User: The target is a Bacillota protein containing an RNA polymerase sigma-70 region 4 domain. What site does this nanobody design face?

Target sequence: MKTFSMIREDLKNIRYYYSRQKEMTNSARIVGESTILKTIEAYNAAICQASPKLYELYVCMYVENKTQEAAAEEFGYAREHITRLNKQLLRFLQNHLTA

Starting nanobody: EVQLVESGGGLVQPGGSLTLSCAASGFTSPIILMAWYRQAPGKKRELVAGIYSGGRTDYADSVKGRFTISRDNAKNSVYLQMNSLRAEDTAVYYCAAHAYGDEFPKLPRRYWGQGTLVTVSS

Here is the predicted structure of the unmutated complex.
């Protein structure tokens, strides 16, 4: 079972991969690519089971690479509320990313 | 080309009703989630309601019991029935759709319509 720390690391790697970086070298493309693609596939499958609000948060922060402050503006929430929603997202992922 | 075409906005009196429609076209993958957002003058854009292709919905607390989101998967269309409208519902309403993009790996992308204005005023 994944811990919050492992999920945060996965989300960080997903966020990095989604960022369109012309600066990525050929060696960066080779390292971990098949592993990150499997991780992305698993997280995308899990998030489709979440509430629409958590789905939107995942896309906003980890696919579109927005800050918590930008996400708060988009949702119309205080920044502290976004922090709480992100923790709910981590718990959801922990419960739906088995094995 | 992906397009979201909104309609149904207009001027309505407090307590009145309005139905917003959004037709999606040009998507190469099934649309996972459709949603309505709104942005009032001087305020941040906020999520109003969302609906998955399977029918599961979620609503902002401020509209629960007054607004109903629905979806016609065959037409790739989403609707927002707005009842008991109040002055604070005045906003530009935006349709959003989440579907996989064309990049590899295919990942969820959010697409926006142009918005339709709803004005609630006596």
């Amino acid at each position: 079972m994944k811990t919050f720390s492992m999920i945060r690391e996965d989300l960080k790697n997903i966020r990095y991969y989604y960022s369109r970086q012309k600066e990525m070298t050929n060696s960066a493309r080779i390292v971990g690519e098949s592993t990150i693609l499997k991780t992305i596939e698993a997280y995308n499958a899990a998030i489709c089971q979440a509430s629409p609000k958590l789905y939107e948060l995942y896309v906003c922060m980890y696919v579109e690479n927005k800050t918590q402050e930008a996400a708060a503006e988009e949702f119309g929430y205080a920044r502290e509320h976004i922090t709480r929603l992100n923790k709910q997202l981590l718990r959801f992922l922990q419960n739906h990313l088995t094995a | 080309e992906v397009q979201l075409v909104e309609s149904g906005g207009g001027l309505v009196q407090p307590g009145g009703s309005l139905t917003l429609s959004c037709a999606a076209s040009g998507f190469t993958s099934p649309i996972i989630l459709m949603a309505w957002y709104r942005q009032a003058p001087g305020k941040k854009r906020e999520l109003v309601a969302g609906i998955y292709s399977g029918g599961r919905t979620d609503y902002a607390d401020s509209v629960k019991g007054r607004f109903t989101i629905s979806r016609d998967n065959a037409k790739n269309s989403v609707y927002l029935q707005m009842n008991s409208l109040r002055a604070e519902d005045t906003a530009v309403y935006y349709c959003a759709a989440h579907a996989y993009g064309d990049e590899f790996p295919k990942l969820p992308r959010r697409y926006w319509g142009q918005g339709t204005l709803v004005t609630v005023s006596s």

Advisor: A mostly helical surface, where the target's P52, Y55 and V59 offer nonpolar packing, E56, E64 and E74 supply negative charge, and Y18, L37 and N44 lie along the binder's CDR3. Every structure and outcome here is computed, and none is measured. Numbering is sequential along each chain and follows no antibody scheme.

User: Take each step against the incumbent, the best design so far. What does G50Y do?

Advisor: The binder's G50, in CDR2, only grazes the target's P52. The change is predicted to be harmless but brings no gain, so the starting design stays. The tyrosine rests against P52 and the pose shifts, taking the binder's L33 off the target's Y55 and E56. The gains and losses may cancel.

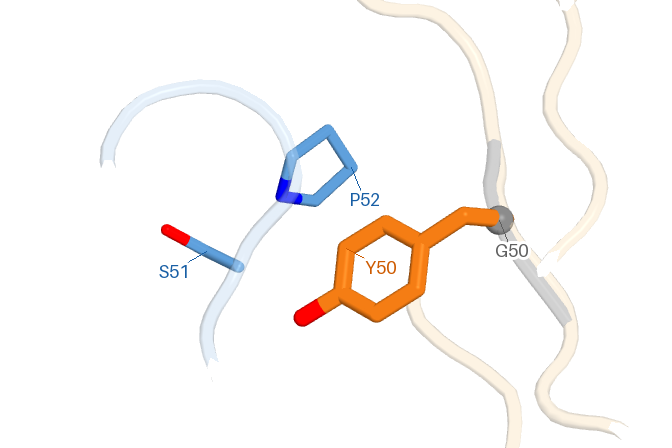
G50Y near the target's S51 and P52, with the old binder laid onto the new pose, the old side chain gray, the new one orange and target residues blue. Only one of the repeated predictions is pictured each time, with dashes for its possible hydrogen bonds; only those that persist from model to model count as bonds in the text.

User: What about Y52F with K106T?

Advisor: In CDR2, Y52 lies against the target's C48, A50, S51, P52 and Y55, and hydrogen-bonds to the backbone of A50 and S51. In CDR3, K106 hardly reaches the target's N44. Predicted affinity is far higher, and this becomes the incumbent. F52 keeps the ring's packing without the hydroxyl's bonds, while the backbone of T106 hydrogen-bonds to the target's Y18 and N44. The hydroxyl seems dispensable and CDR3 may be better anchored, but neither change can be credited alone.

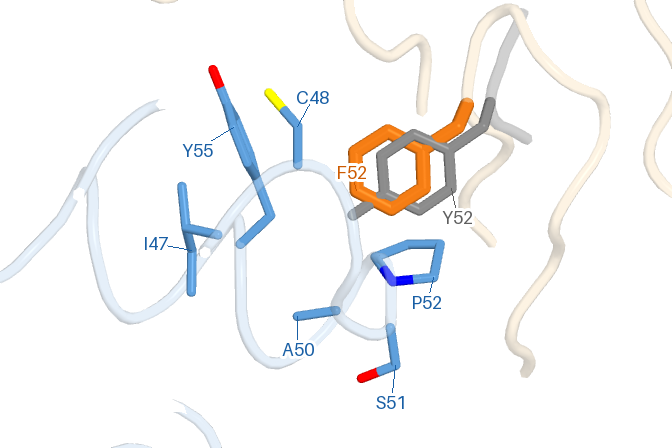
Y52F among the target's C48, A50, S51, P52 and Y55.

User: And G50L?

Advisor: The binder's G50 still makes only glancing contact with the target's P52. The variant is predicted to bind far worse and is dropped. No reliable pose emerges. Branched leucine may fit badly where a flat ring can be accommodated; size alone is an unlikely cause, since tyrosine is tolerated.

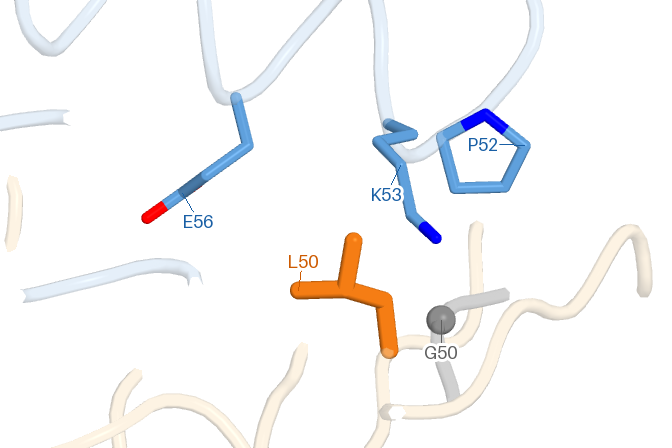
G50L near the target's P52, K53 and E56.

User: How do R56S and F104R fare together?

Advisor: R56 in CDR2 touches the target's Q49 and hydrogen-bonds to the backbone of Q49 and A50. F104 in CDR3 leans on the target's Q21 and R29. The pair is predicted to be harmful and is not kept. S56 loses those bonds, and R104 puts a positive charge beside R29. Either the lost bonds or the repulsion could be responsible.

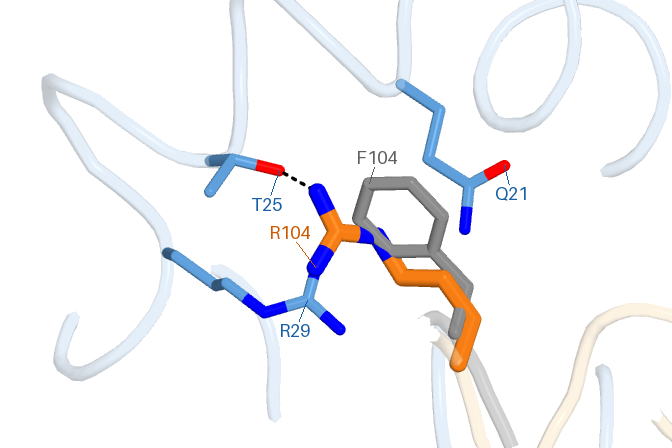
F104R with the target's Q21, T25 and R29.

User: What happens with F52W?

Advisor: The binder's F52 sits among the target's C48, A50, S51, P52 and Y55. With tryptophan, predicted affinity is far lower, so phenylalanine stays. W52 keeps those neighbours and even bonds to the backbone of A50, but the binder's I32, H98 and F104 lose contact with the target's Y55, V59 and Q21, respectively. The larger ring probably disturbs the fit elsewhere.

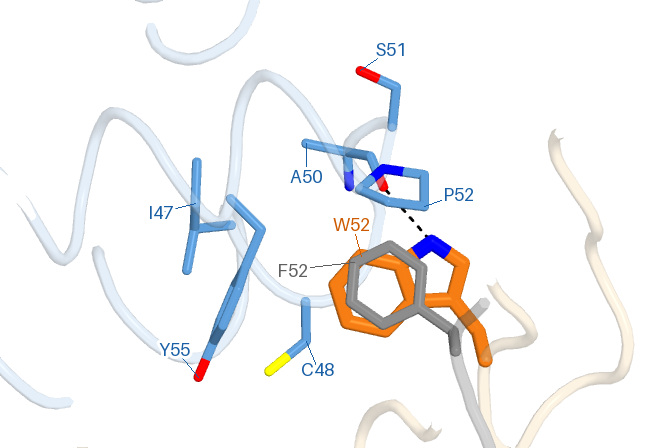
F52W among the target's C48, A50, S51, P52 and Y55.

User: And G50E combined with R110L?

Advisor: The binder's G50 brushes the target's P52. R110, in CDR3, forms salt bridges with the target's E56, E64 and E74, though the target's positive K66 is close. This variant is predicted to bind far worse and is discarded. It has no dependable pose. Removing a positive charge and adding a negative one could each hurt against an acidic surface, and this step cannot separate them.

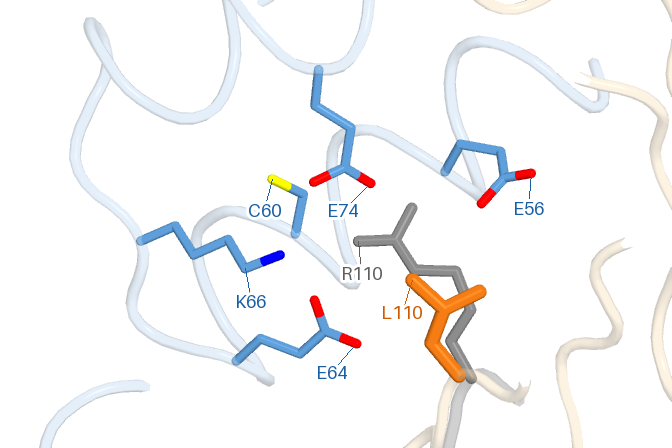
R110L laid onto the earlier design's pose, near the target's E56, E64, K66 and E74.

User: What does P108W do?

Advisor: P108 in CDR3 rests against the target's Y18, V59 and V63. Predicted affinity is lower, and the incumbent stands. W108 instead meets the target's C48 and hydrogen-bonds to N44, while the binder's T106 loses its backbone bond to Y18. The bulky ring may rearrange the loop at that bond's expense.

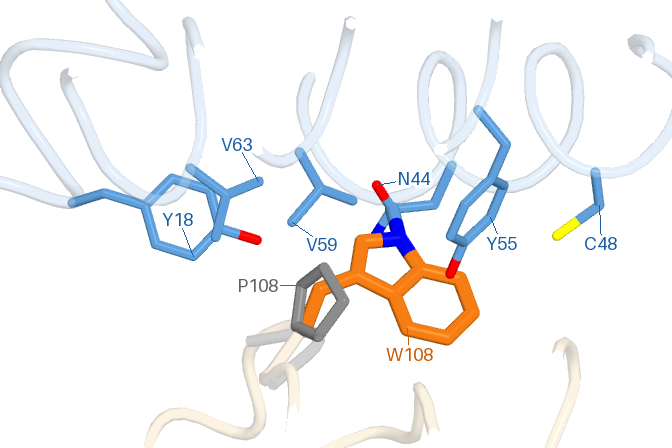
P108W with the target's Y18, N44, C48, V59 and V63.

User: How about H98F?

Advisor: H98 in CDR3 contacts the target's Y55, E56 and V59, with a hydrogen bond to E56. The change is predicted to be harmful, so histidine remains. F98 retains Y55 and V59 but loses E56, and the binder's R110 loses its salt bridge to E56 too. That carboxylate probably needs a polar partner, which phenylalanine cannot be.

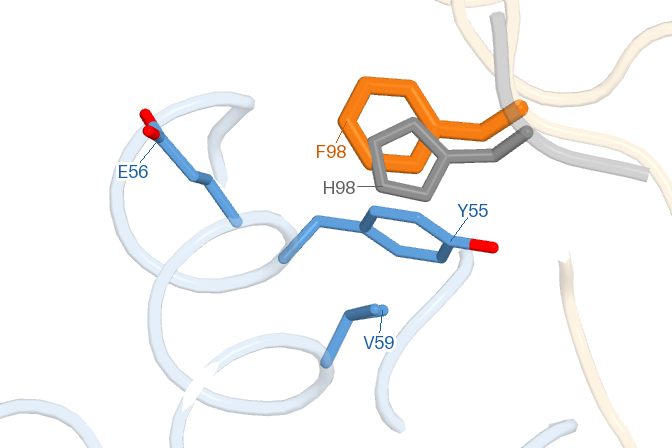
H98F beside the target's Y55, E56 and V59.

User: And D58E?

Advisor: D58 in CDR2 lies against the target's P52 and K53. The glutamate variant is predicted to bind worse and is set aside. E58 touches P52 but no longer K53. Since the charge is unchanged, the extra length is the likely problem.

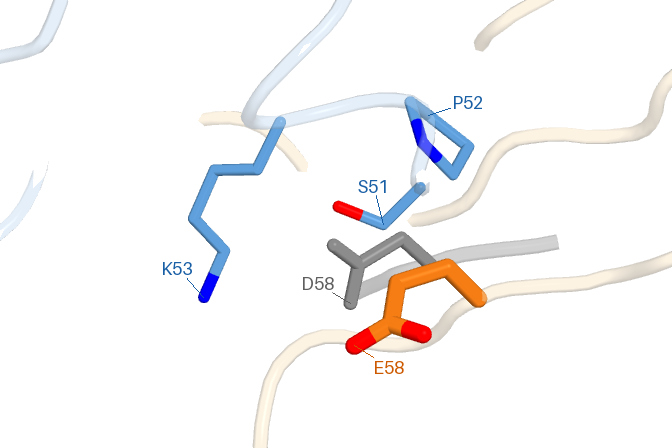
D58E beside the target's S51, P52 and K53.

User: What about G50Y with Y100H?

Advisor: The binder's G50 and its CDR3 residue Y100 only skim the target's P52 and N44, respectively. Predicted affinity is about the same, leaving the incumbent in place. Y50 meets the target's S51 and P52, and H100 meets N44 and Y55. Again the pose shifts and the binder's L33 leaves Y55 and E56, which may offset the added packing.

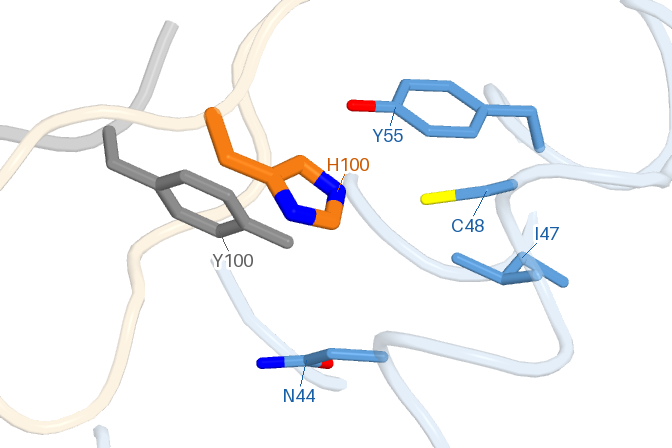
Y100H with the target's N44, I47, C48 and Y55.

User: What does R110A do?

Advisor: The binder's R110 pairs with the target's E56, E64 and E74. Alanine is predicted to be very harmful and is rejected. No trustworthy pose remains. Because this change comes alone, it suggests that arginine's long, positive side chain is a major anchor among those glutamates.

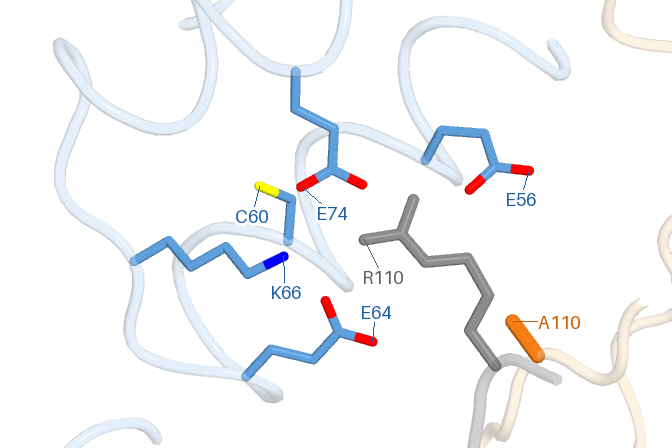
R110A near the target's E56, E64, K66 and E74.

User: And P108L?

Advisor: The binder's P108 touches the target's Y18, V59 and V63. The leucine variant is predicted to bind far better and becomes the incumbent. L108 lies against the target's N44, and its backbone hydrogen-bonds to Y18. The binder's Y100 gains a bond to N44 and its D58 one to the target's K53 backbone, while its T106 gives up the bonds to Y18 and N44. Replacing proline frees a backbone NH and relaxes the loop, and leucine may be a suitable size to exploit that where tryptophan is not.

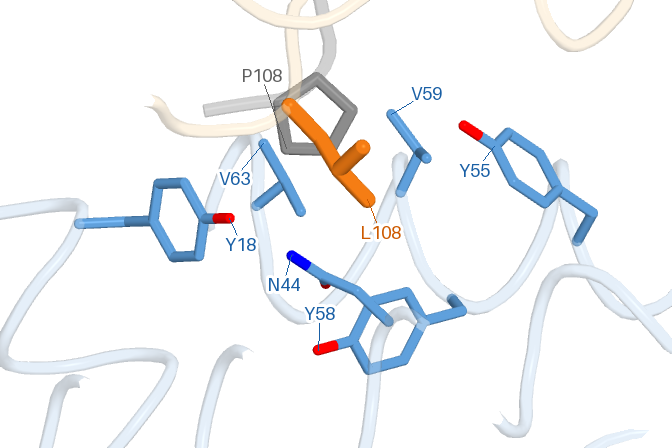
P108L with the target's Y18, N44, Y55, Y58, V59 and V63.

User: How do L33I and A35Y fare?

Advisor: Both are in CDR1, where L33 contacts the target's P52, Y55 and E56, and A35 scarcely reaches E56. Predicted affinity is far lower, so neither is kept. Y35 hydrogen-bonds to E56, but the binder's I33, Y37 and H98 no longer pack against it, and H98 loses its bond. The tyrosine may displace better partners, though isoleucine could share the blame.

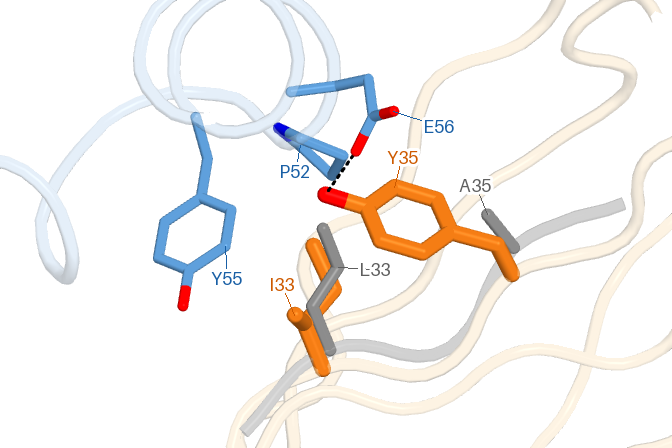
L33I and A35Y beside the target's P52, Y55 and E56.

User: What about F104N?

Advisor: In the incumbent, the binder's F104 only brushes the target's R29 and L37. The change is predicted to be helpful and is carried forward. N104 has just marginal contact with the target's Y17 and L37, which does not explain the gain. The effect may be indirect: the binder's T106 now settles against the target's L37, I40 and E41, although the binder's Y100 loses its bond to N44.

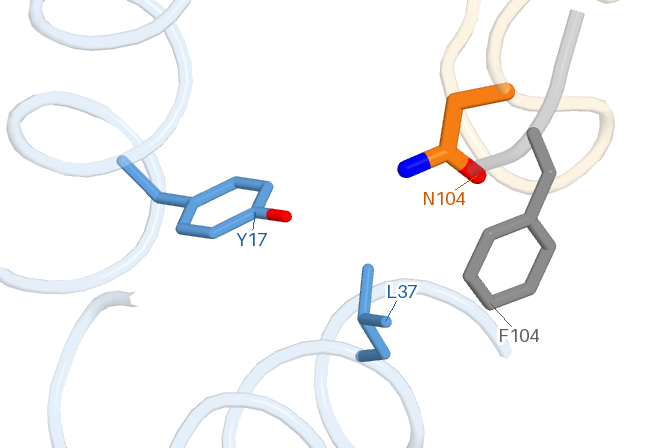
F104N near the target's Y17 and L37.

User: And H98L?

Advisor: The binder's H98 still touches the target's Y55 and V59 and hydrogen-bonds to E56. With leucine the design is predicted to bind far worse, and the incumbent holds. Like phenylalanine, L98 keeps Y55 and V59 but loses E56, strengthening the inference that nonpolar packing is insufficient here.

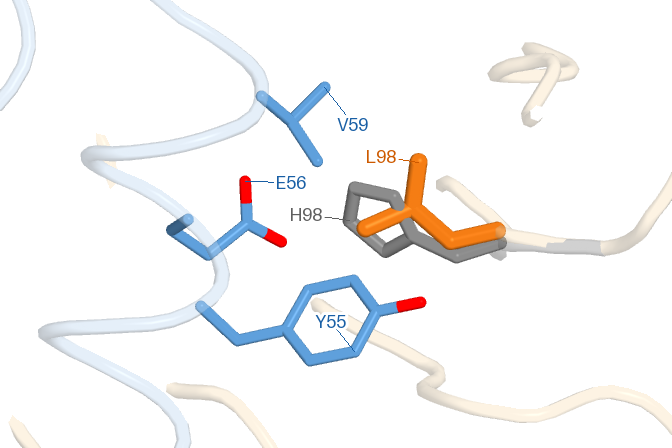
H98L beside the target's Y55, E56 and V59.

User: What happens when L33A accompanies G50Y?

Advisor: The binder's L33 covers the target's P52, Y55 and E56, while its G50 grazes P52. The pair is predicted to be very harmful and is dropped. A33 makes no lasting contact. Y50 takes over the leucine's partners, but the binder's F52 loses the target's C48 and A50. As G50Y is tolerated in earlier designs, losing leucine is the likelier cause, though this step does not isolate it.

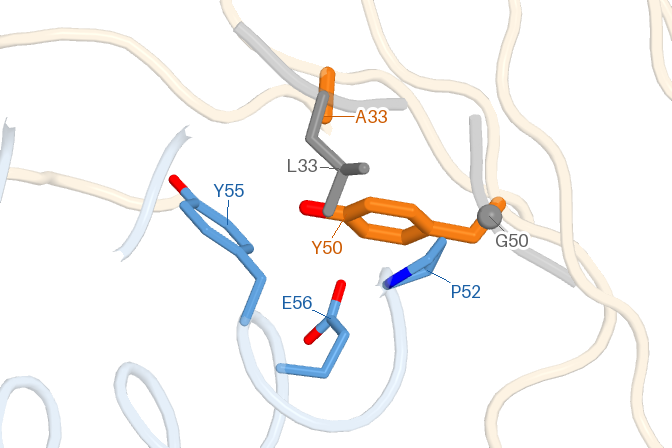
G50Y and L33A with the target's P52, Y55 and E56.

User: What does L108W do?

Advisor: The binder's L108 rests against the target's N44, Y55 and Y58, with a backbone bond to Y18. Predicted affinity is far lower, so leucine stays. W108 keeps all of these and adds the target's I47, C48 and V59, but the binder's L47 and Y100 come away from the target's E56 and N44, respectively. Tryptophan falls short here again, so its extra contacts may reflect crowding.

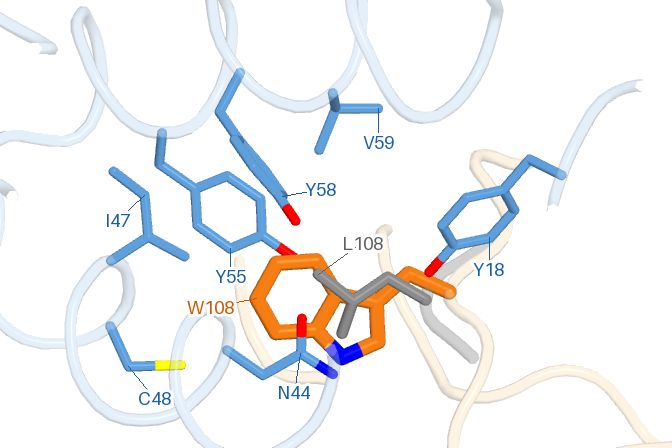
L108W among the target's Y18, N44, I47, C48, Y55, Y58 and V59.

User: Which design is best overall?

Advisor: The one carrying Y52F, F104N, K106T and P108L. It is predicted to bind far better than the start, and its interface is modelled with confidence.

Final nanobody: EVQLVESGGGLVQPGGSLTLSCAASGFTSPIILMAWYRQAPGKKRELVAGIFSGGRTDYADSVKGRFTISRDNAKNSVYLQMNSLRAEDTAVYYCAAHAYGDENPTLLRRYWGQGTLVTVSS

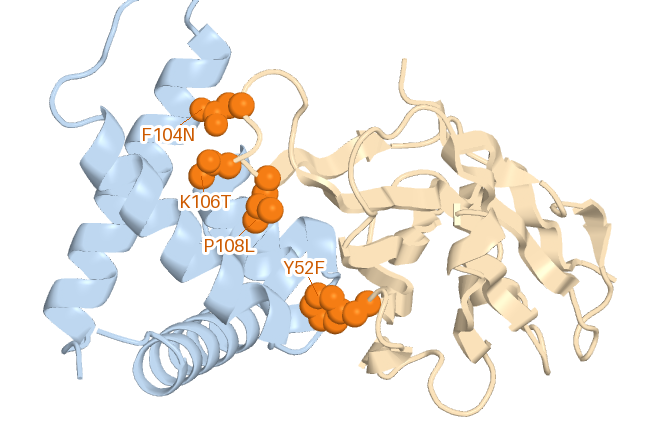
The whole final complex, with the target pale blue, the binder pale orange and side chains that differ from the start as orange spheres.

User: What does this target want from a binder?

Advisor: The predictions favor charged and polar partners for its glutamates: the binder's R110 bridging the target's E56, E64 and E74, and the binder's H98 hydrogen-bonding to E56. Around the target's P52 and Y55, they favor nonpolar packing from the binder's L33 and F52, with a short aspartate at binder position 58.

In CDR3, they favor leucine at 108, whose backbone bonds to the target's Y18, and a small polar asparagine over phenylalanine at 104. Threonine at 106 fits against the target's L37, I40 and E41, though its benefit is never separated from that of F52.

They argue against tryptophan at binder positions 52 and 108, nonpolar replacements at 98 and 110, and leucine at 50, where glycine suffices. New contacts are a poor guide when they come at the cost of established ones, especially around the target's E56.